User: A glutamate sits in a loop between two helices of my target, a KTSC domain-containing protein from a Lentisphaerota bacterium. My starting antibody Fv binds around it in the model.

Target: MHPVESSLIAKAGYDAETQTLAIQLVNSSDVYNYQGVPQDIYDGFLAAESKGSYYVSTIKAKYPALKSE

Starting Fv: VH: QVQLVQSGAEVKKPGASVKVSCKASGYRVQYAWINWVRQAPGQGLEWMGNIGLYNGKTNYNEKFKNRVTMTRDTSTSTVYMELSSLRSEDTAVYYCARVWKDSLGYWGQGTLVTVSS VL: DIVMTQSPDSLAVSLGERATINCKSSQSLYKSDYGKNGLTWYQQKPGQPPKLLIYWASTRASGVPDRFSGSGSGTDFTLTISSLQAEDVAVYYCQNSDPSSRTFGGGTKVEIK

In silico complex, binder last:
């Protein structure tokens, strides 16, 4: 998991082999593991002008998540 | 360490164009968004537009959209702002700035462009 | 574009006293995705680039003293310096933080009375 320059998202990590995108929100210990996320979606997240908006509209809204403690 | 280094001062005549460069470095610089902001002598800050280093997408302030072009070179992590049809009113310090948490967190040193006949 | 209006244009405050700067936007700056307002404050001293002071309306940037605070929501925002110090003499700018229209307010010059 790496720091993200966002006021909504604290850290993100991507595993291309499992297509799992992990997101930790600011001021939360929860980690959401989004399933079936293609590499180009993750690249789009990294390149987005507003990472928070991209996350909500393109990742959170479209991919199922498994919550870690 | 995030850093923005701009090209040197320019003196131009009315009607000419100027192209200012901004070389970016630091954490995940390939994904950075660079904004251009100018400040005429004794005046406030004026946002001109931005460009994404990764995708080359731009947003221009409507005031400048017919005279400004922003481009980038991904191999050198450098963005360029070109302003055409210069007038004396375009005399200003031109800043590049890198987005951090949706704000302009990192600033270049500024480039003075002087337009005089 | 969103118009940002600052008041006053200039402000003279005695050392140790409170300085209050207002910023109004022509449209709401509330971002439902974030639950926060996309407003930024910058400090600029003569001969220097602007420096990030407050982001997302109320969050201080790293190294910014506790005497600086941001408040407000929607269209009305305030920067407060609770006890003005000599080094706080500067021009302060608000800015809409939307990537498509990052317009600045006109600035407020703060001086020692």
């Amino acid at each position: 998991m790496h720091p993200v320059e966002s006021s909504l998202i604290a850290k993100a990590g991507y595993d291309a082999e499992t297509q799992t995108l992990a997101i930790q929100l600011v001021n939360s210990s929860d980690v959401y593991n989004y399933q079936g996320v293609p590499q180009d979606i993750y690249d789009g997240f990294l390149a987005a002008e507003s990472k928070g908006s991209y996350y909500v509209s393109t990742i959170k809204a479209k991919y199922p998540a498994l919550k870690s403690e | 360490q995030v850093q923005l280094v701009q090209s040197g001062a320019e003196v131009k005549k009315p009607g000419a164009s100027v192209k200012v460069s901004c070389k970016a470095s630091g954490y995940r610089v390939q994904y950075a968004w660079i904004n251009w902001v100018r400040q005429a002598p004794g005046q406030g800050l004026e946002w001109m537009g931005n460009i994404g280093l990764y995708n080359g997408k731009t947003n221009y302030n409507e005031k400048f959209k017919n005279r400004v072009t922003m481009t980038r070179d991904t191999s050198t992590s450098t963005v360029y702002m070109e302003l055409s049809s210069l007038r004396s009113e375009d005399t200003a310090v031109y800043y590049c700035a890198r987005v951090w948490k949706d704000s302009l967190g990192y600033w270049g040193q500024g480039t003075l462009v002087t337009v005089s006949s | 574009d969103i118009v940002m209006t600052q008041s006053p244009d200039s402000l003279a405050v005695s050392l140790g006293e409170r300085a209050t700067i207002n910023c109004k936007s022509s449209q709401s700056l509330y971002k439902s995705d974030y639950g926060k307002n996309g407003l930024t404050w910058y400090q600029q001293k003569p001969g220097q680039p602007p420096k990030l002071l407050i982001y997302w309306a109320s969050t201080r940037a790293s190294g910014v003293p506790d005497r600086f605070s941001g408040s407000g929501s929607g269209t009305d925002f305030t920067l407060t310096i609770s006890s003005l110090q000599a080094e706080d003499v500067a021009v302060y700018y608000c800015q809409n933080s939307d990537p498509s229209s990052r317009t600045f307010g006109g600035g407020t010059k703060v001086e020692i009375k």

How should I read the mutants?

Model: All structures and binding effects here are computed, and none is measured. H: and L: mark the antibody's heavy and light chains, each numbered sequentially, while target residues have no prefix. Each mutant is compared with the template, the best design so far.

User: What about H:Y31F + H:W33M in CDR-H1? H:Tyr31 rests on Leu46 and Ala47, while H:Trp33 lies against Ala48 and Glu49 and hydrogen-bonds to the Ala47 backbone.

Model: Predicted affinity decreases sharply, and no reliable pose emerges. Methionine cannot replace the indole's hydrogen bond, which may matter, though neither mutation is isolated.

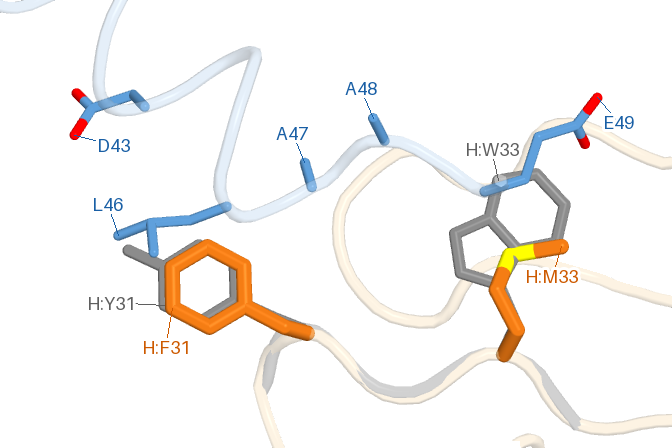
H:Y31F + H:W33M laid onto the template's pose near Leu46, Ala47 and Glu49, with old side chains gray, new ones orange and target residues blue. Each close-up shows one of several predicted models, with close polar atoms joined by dashes; the text follows the consensus of the predictions, so the two can differ.

User: And H:D102Y? This CDR-H3 aspartate only grazes Glu49 and Ser50.

Model: That mutant is far less likely to bind, by the model. Its placement is uncertain, but a bulky ring may not fit beside this loop.

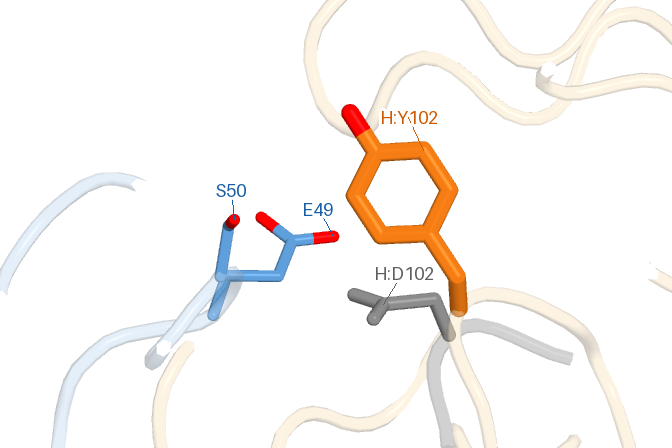
H:D102Y beside Glu49 and Ser50.

User: Consider H:R28T + L:Y34E. H:Arg28 brushes His2, Tyr42 and Leu46. L:Tyr34, in CDR-L1, contacts Ser7, Leu8 and Gly52 and hydrogen-bonds to Ser50.

Model: The predicted effect is negative, with no dependable pose. Trading a well-packed ring for a charge is the likelier cause, although the threonine could contribute.

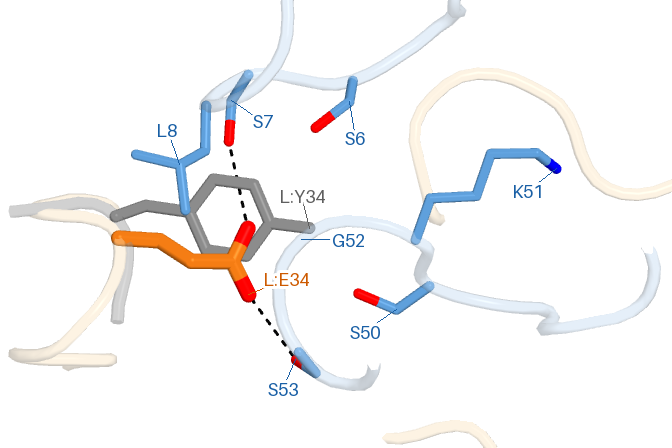
L:Y34E near Ser7, Leu8, Ser50 and Gly52.

User: What does H:R28G do alone, removing those light touches?

Model: Predicted affinity is essentially unchanged. Glycine makes no lasting contact, H:Tyr27 loses its bond to Pro3, and H:Lys101 swaps packing on Ser6 for a bond to its backbone. The arginine seems dispensable here.

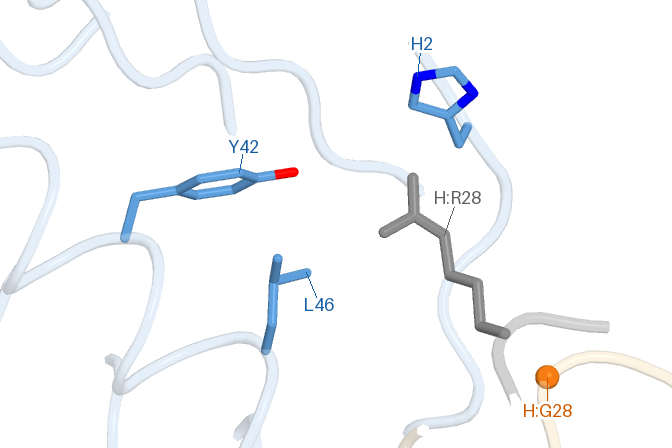
H:R28G near His2, Tyr42 and Leu46.

User: How does H:D102F fare, at the aspartate bordering Glu49 and Ser50?

Model: It is greatly inferior by the score and has no convincing pose. Both aromatics fare badly, suggesting that bulk or the lost carboxylate is the problem, rather than tyrosine's hydroxyl.

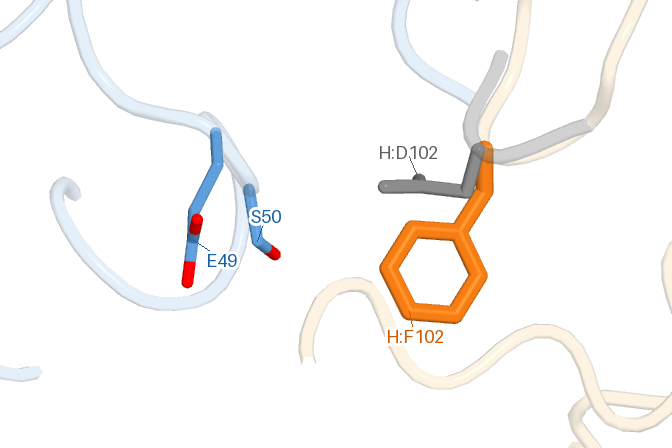
H:D102F laid onto the template's pose beside Glu49 and Ser50.

User: Take H:Y27R + H:R28Y. H:Tyr27 hydrogen-bonds to the Pro3 backbone, and H:Arg28 skims His2, Tyr42 and Leu46.

Model: The swap is predicted to destabilize the complex severely, leaving its geometry unresolved. Since position 28 tolerates glycine, losing H:Tyr27 is a plausible cause, but a new ring at 28 could also interfere.

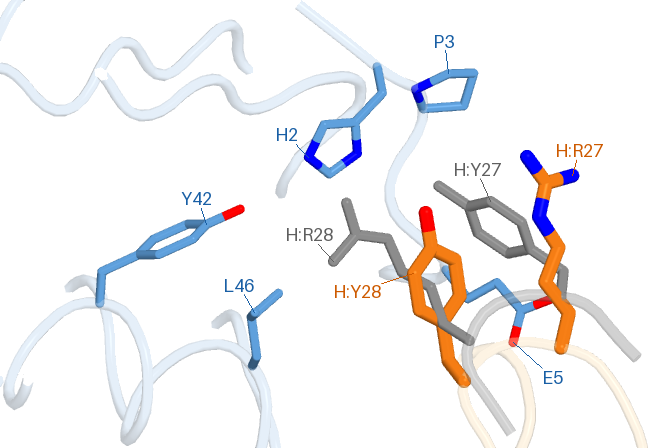
H:Y27R + H:R28Y near His2, Pro3 and Leu46.

User: What of H:Y31V + H:D102S? The tyrosine covers Leu46 and Ala47, and the aspartate just reaches Glu49 and Ser50.

Model: The predicted effect is strongly negative, and the model settles on no pose. Both side chains shrink and may fall short of the target, but their effects cannot be separated.

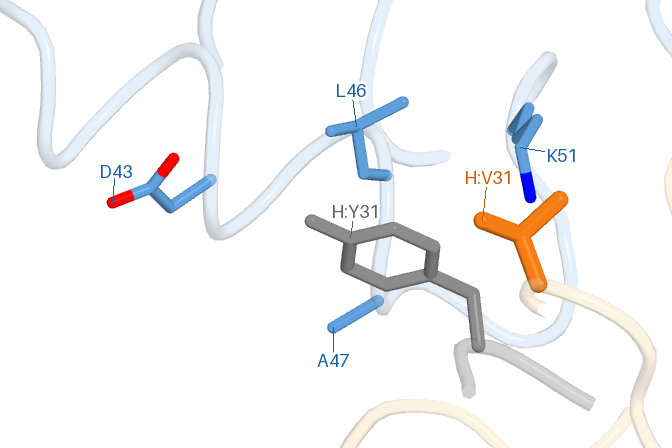
H:Y31V near Asp43, Leu46, Ala47 and Lys51.

User: How about H:K101N + L:Y34H? H:Lys101, in CDR-H3, leans on Ser6. L:Tyr34 touches Ser7, Leu8 and Gly52 and bonds to Ser50.

Model: Predicted affinity increases greatly, and this becomes the template. H:Asn101 fits against Glu5, Ser6 and Ser7, hydrogen-bonding to both the backbone and side chain of Ser7. L:His34 sits on Gly52 and Ser53, while H:Asp102 gains packing on Ser50 and L:Asp33 on Ser53. Compact polar groups probably suit these serine-rich surfaces, though the credit belongs to the pair.

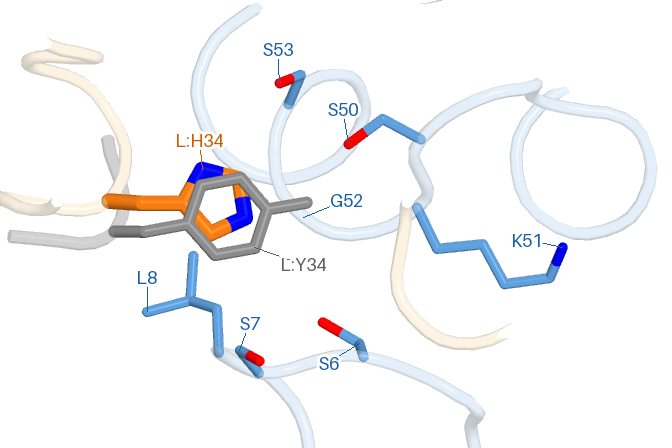
L:Y34H near Ser7, Ser50, Gly52 and Ser53.

User: And L:D33I? That CDR-L1 aspartate hydrogen-bonds to Ser53 and lies against Ser53 and Val56.

Model: By the model, binding becomes much less likely. Isoleucine keeps the packing but cannot make the bond. L:His34 gains bonds to three serines, yet H:Asp102 loses its bond to Ser50, and packing on His2 and Ser7 is reduced. Despite the nearby valine, this spot seems to need a polar group.

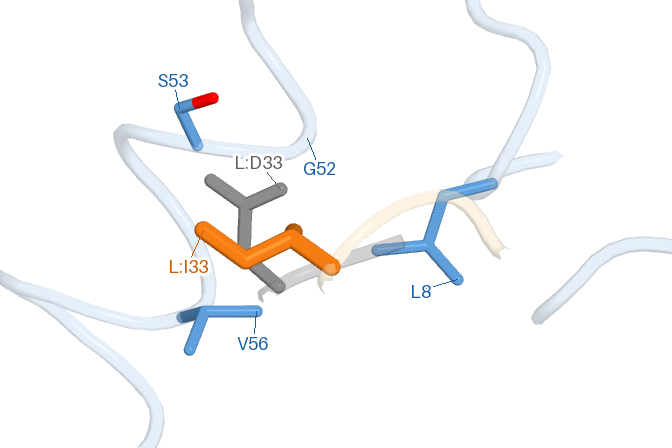
L:D33I beside Ser53 and Val56.

User: What happens with H:Y27A + H:R98H? H:Tyr27 bonds to the Pro3 backbone, and H:Arg98, at the base of CDR-H3, scarcely meets Glu5.

Model: The mutant is far inferior by the score. Neither new residue holds a contact, and at Glu49 a salt bridge from L:Arg102 replaces a hydrogen bond from H:Asn59. A looser hold on the target's N-terminal stretch could explain the loss.

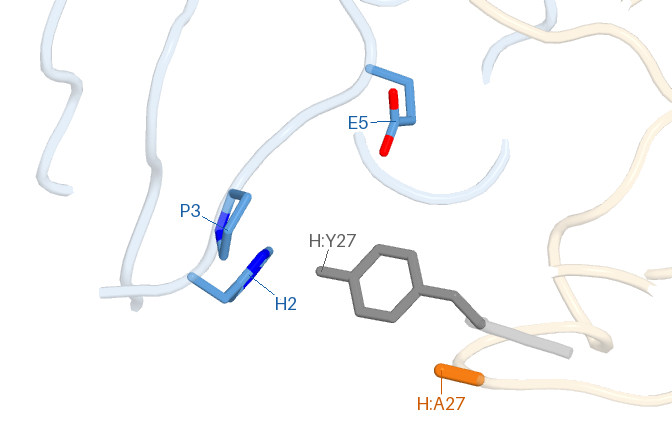
H:Y27A near His2, Pro3 and Glu5.

User: Consider H:Y31F + L:W56R. H:Tyr31 rests on Leu46 and Ala47, while L:Trp56, in CDR-L2, packs against Ser7 and hydrogen-bonds to it.

Model: Predicted affinity decreases steeply, with no trustworthy pose. A flexible arginine may replace the flat indole poorly. However, H:Y31F appears in two unfavorable pairs, so it remains a suspect too.

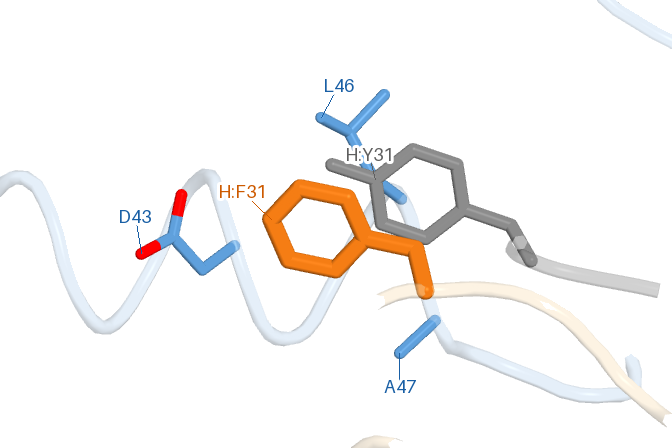
H:Y31F near Asp43, Leu46 and Ala47.

User: What about L:K31R + L:S97L, in CDR-L1 and CDR-L3? Neither original residue keeps a contact with the target.

Model: The pair is predicted to stabilize the complex and is carried forward. L:Arg31 hydrogen-bonds to Ser53, while L:Leu97 stays out of contact. L:Arg102 also forms a salt bridge with Glu49 as L:Pro99 loses its packing there. Arginine's reach may help, but leucine could act indirectly by shaping CDR-L3.

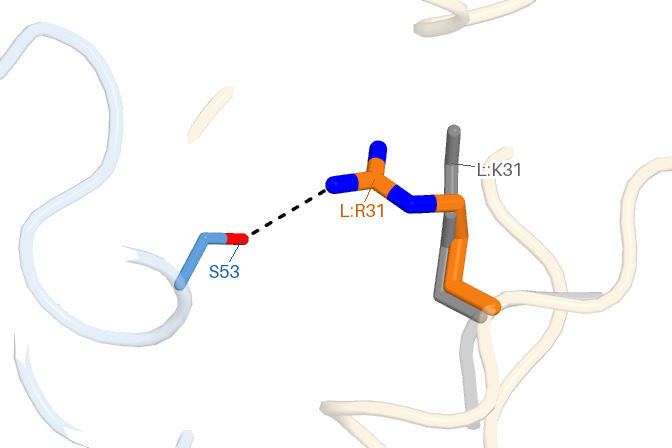
L:K31R beside Ser53.

User: And H:R28D + H:R98F? H:Arg28 now lies against His2, and H:Arg98 still grazes Glu5.

Model: A large negative effect is predicted. Neither replacement maintains a contact, although H:Trp100 gains a bond to Glu5. Removing two positive charges and adding a negative one may be unfavorable near this acidic residue.

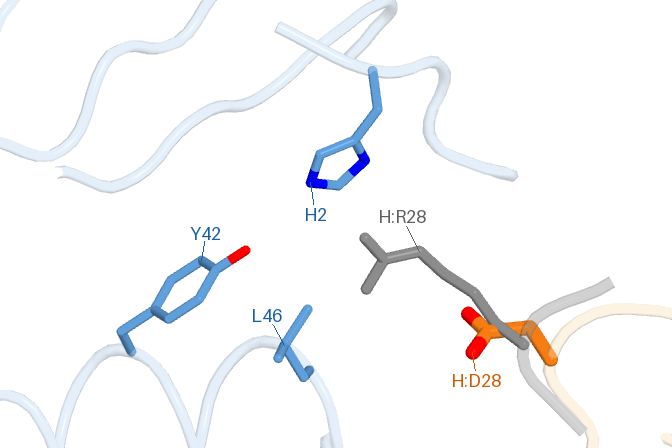
H:R28D near His2, Tyr42 and Leu46.

User: What does H:R98P do alone, given that slight contact with Glu5?

Model: It is inferior by the score. Proline has no steady contact, and H:Asn101 adds a bond to the Ser6 backbone, so contacts explain little. All three mutants lacking H:Arg98 fare worse, suggesting that it supports the loop's shape or complements Glu5's charge.

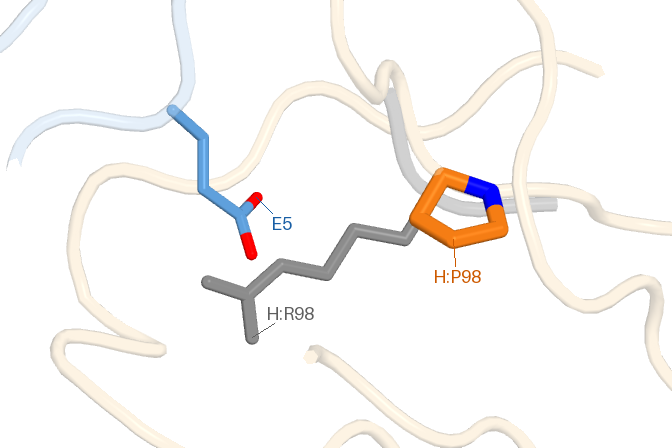
H:R98P near Glu5.

User: How about H:D102E + H:Y106F? H:Asp102 packs on Ser50 and hydrogen-bonds to it, whereas H:Tyr106 has no regular target contact.

Model: The predicted effect is neutral, so the template stays. Glutamate keeps both Ser50 interactions, phenylalanine remains out of contact, and H:Tyr54 gains packing on Asp43. Retaining the carboxylate may be what distinguishes this from the other replacements at H:Asp102.

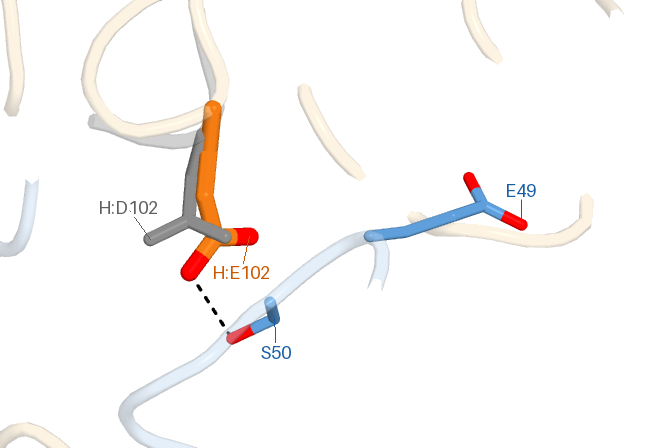
H:D102E beside Glu49 and Ser50.

User: Take H:N101Q + L:R102Y. H:Asn101 contacts Glu5, Ser6 and Ser7 and bonds to the Ser7 backbone. L:Arg102 makes the salt bridge with Glu49.

Model: This mutant is much less likely to bind, by the model. Glutamine bonds to the Ser6 and Ser7 backbones but leaves Glu5, which pairs with H:Arg98. Tyrosine offers Glu49 only a neutral hydrogen bond, and H:Asp102 loses packing on Ser50. The lost charge pair at Glu49 or the longer amide could be responsible.

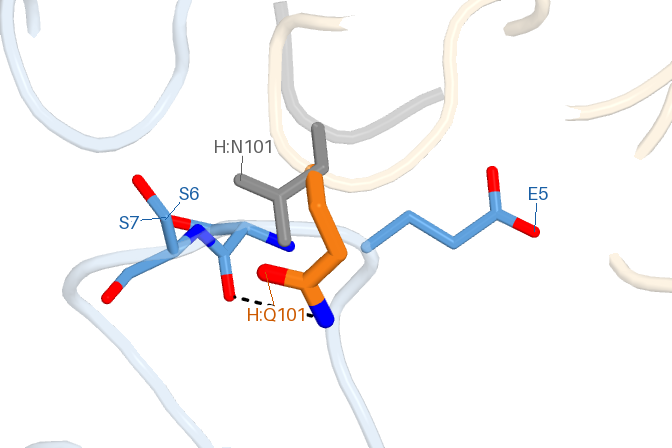
H:N101Q beside Glu5, Ser6 and Ser7.

User: And H:Y31E? In this template, the tyrosine rests on Leu46.

Model: Predicted affinity increases, and the mutation is kept. Glutamate preserves the Leu46 contact and adds a salt bridge with Lys51. H:Tyr54 gains packing and a hydrogen bond at Asp43, and H:Tyr27 settles against Pro3, though H:Asp102 loses packing on Ser50. The gain probably reflects charge pairing, which tyrosine, phenylalanine and valine cannot provide.

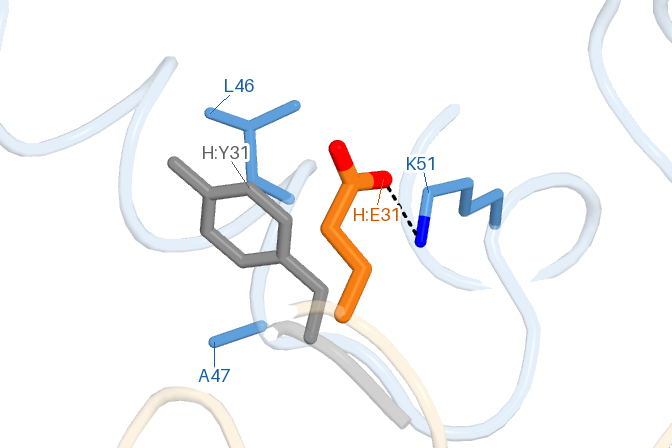
H:Y31E near Leu46, Ala47 and Lys51.

User: Which design comes out best overall?

Model: The one carrying H:Y31E + H:K101N + L:K31R + L:Y34H + L:S97L. It is far superior to the start by the score, and its interface is predicted with confidence.

Final Fv: VH: QVQLVQSGAEVKKPGASVKVSCKASGYRVQEAWINWVRQAPGQGLEWMGNIGLYNGKTNYNEKFKNRVTMTRDTSTSTVYMELSSLRSEDTAVYYCARVWNDSLGYWGQGTLVTVSS VL: DIVMTQSPDSLAVSLGERATINCKSSQSLYRSDHGKNGLTWYQQKPGQPPKLLIYWASTRASGVPDRFSGSGSGTDFTLTISSLQAEDVAVYYCQNLDPSSRTFGGGTKVEIK

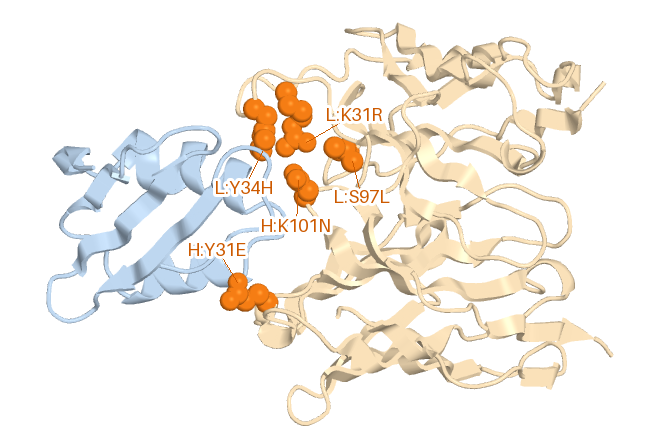
The whole final complex, with the target pale blue, the binder pale orange and side chains that differ from the start as orange spheres.

User: What does this target want from a binder?

Model: The predictions favor polar partners supported by aromatic packing. Glu49 takes a positive charge from L:Arg102, a hydrogen bond from H:Asn50 and packing from H:Trp33, which also bonds to the Ala47 and Ala48 backbones. On the preceding helix, H:Tyr54 covers Asp43, Leu46 and Ala47. Lys51 favors an acid, H:Glu31.

The serines favor hydrogen-bonding side chains: H:Asn101 and L:Trp56 at Ser7, a carboxylate at heavy position 102 for Ser50, and L:Arg31 and L:Asp33 at Ser53, with the compact L:His34 ring alongside. H:Tyr27 and H:Trp100 cover Pro3 and Glu5. Several of these preferences rest on paired mutations or on modelled contacts alone.

The predictions disfavor aromatics in place of H:Asp102, a hydrophobic replacement for L:Asp33, and removal of H:Arg98, however slight its contact. Pairs that replace H:Tyr27, H:Trp33, L:Trp56 or L:Arg102 also fare badly, so the model favors keeping those residues.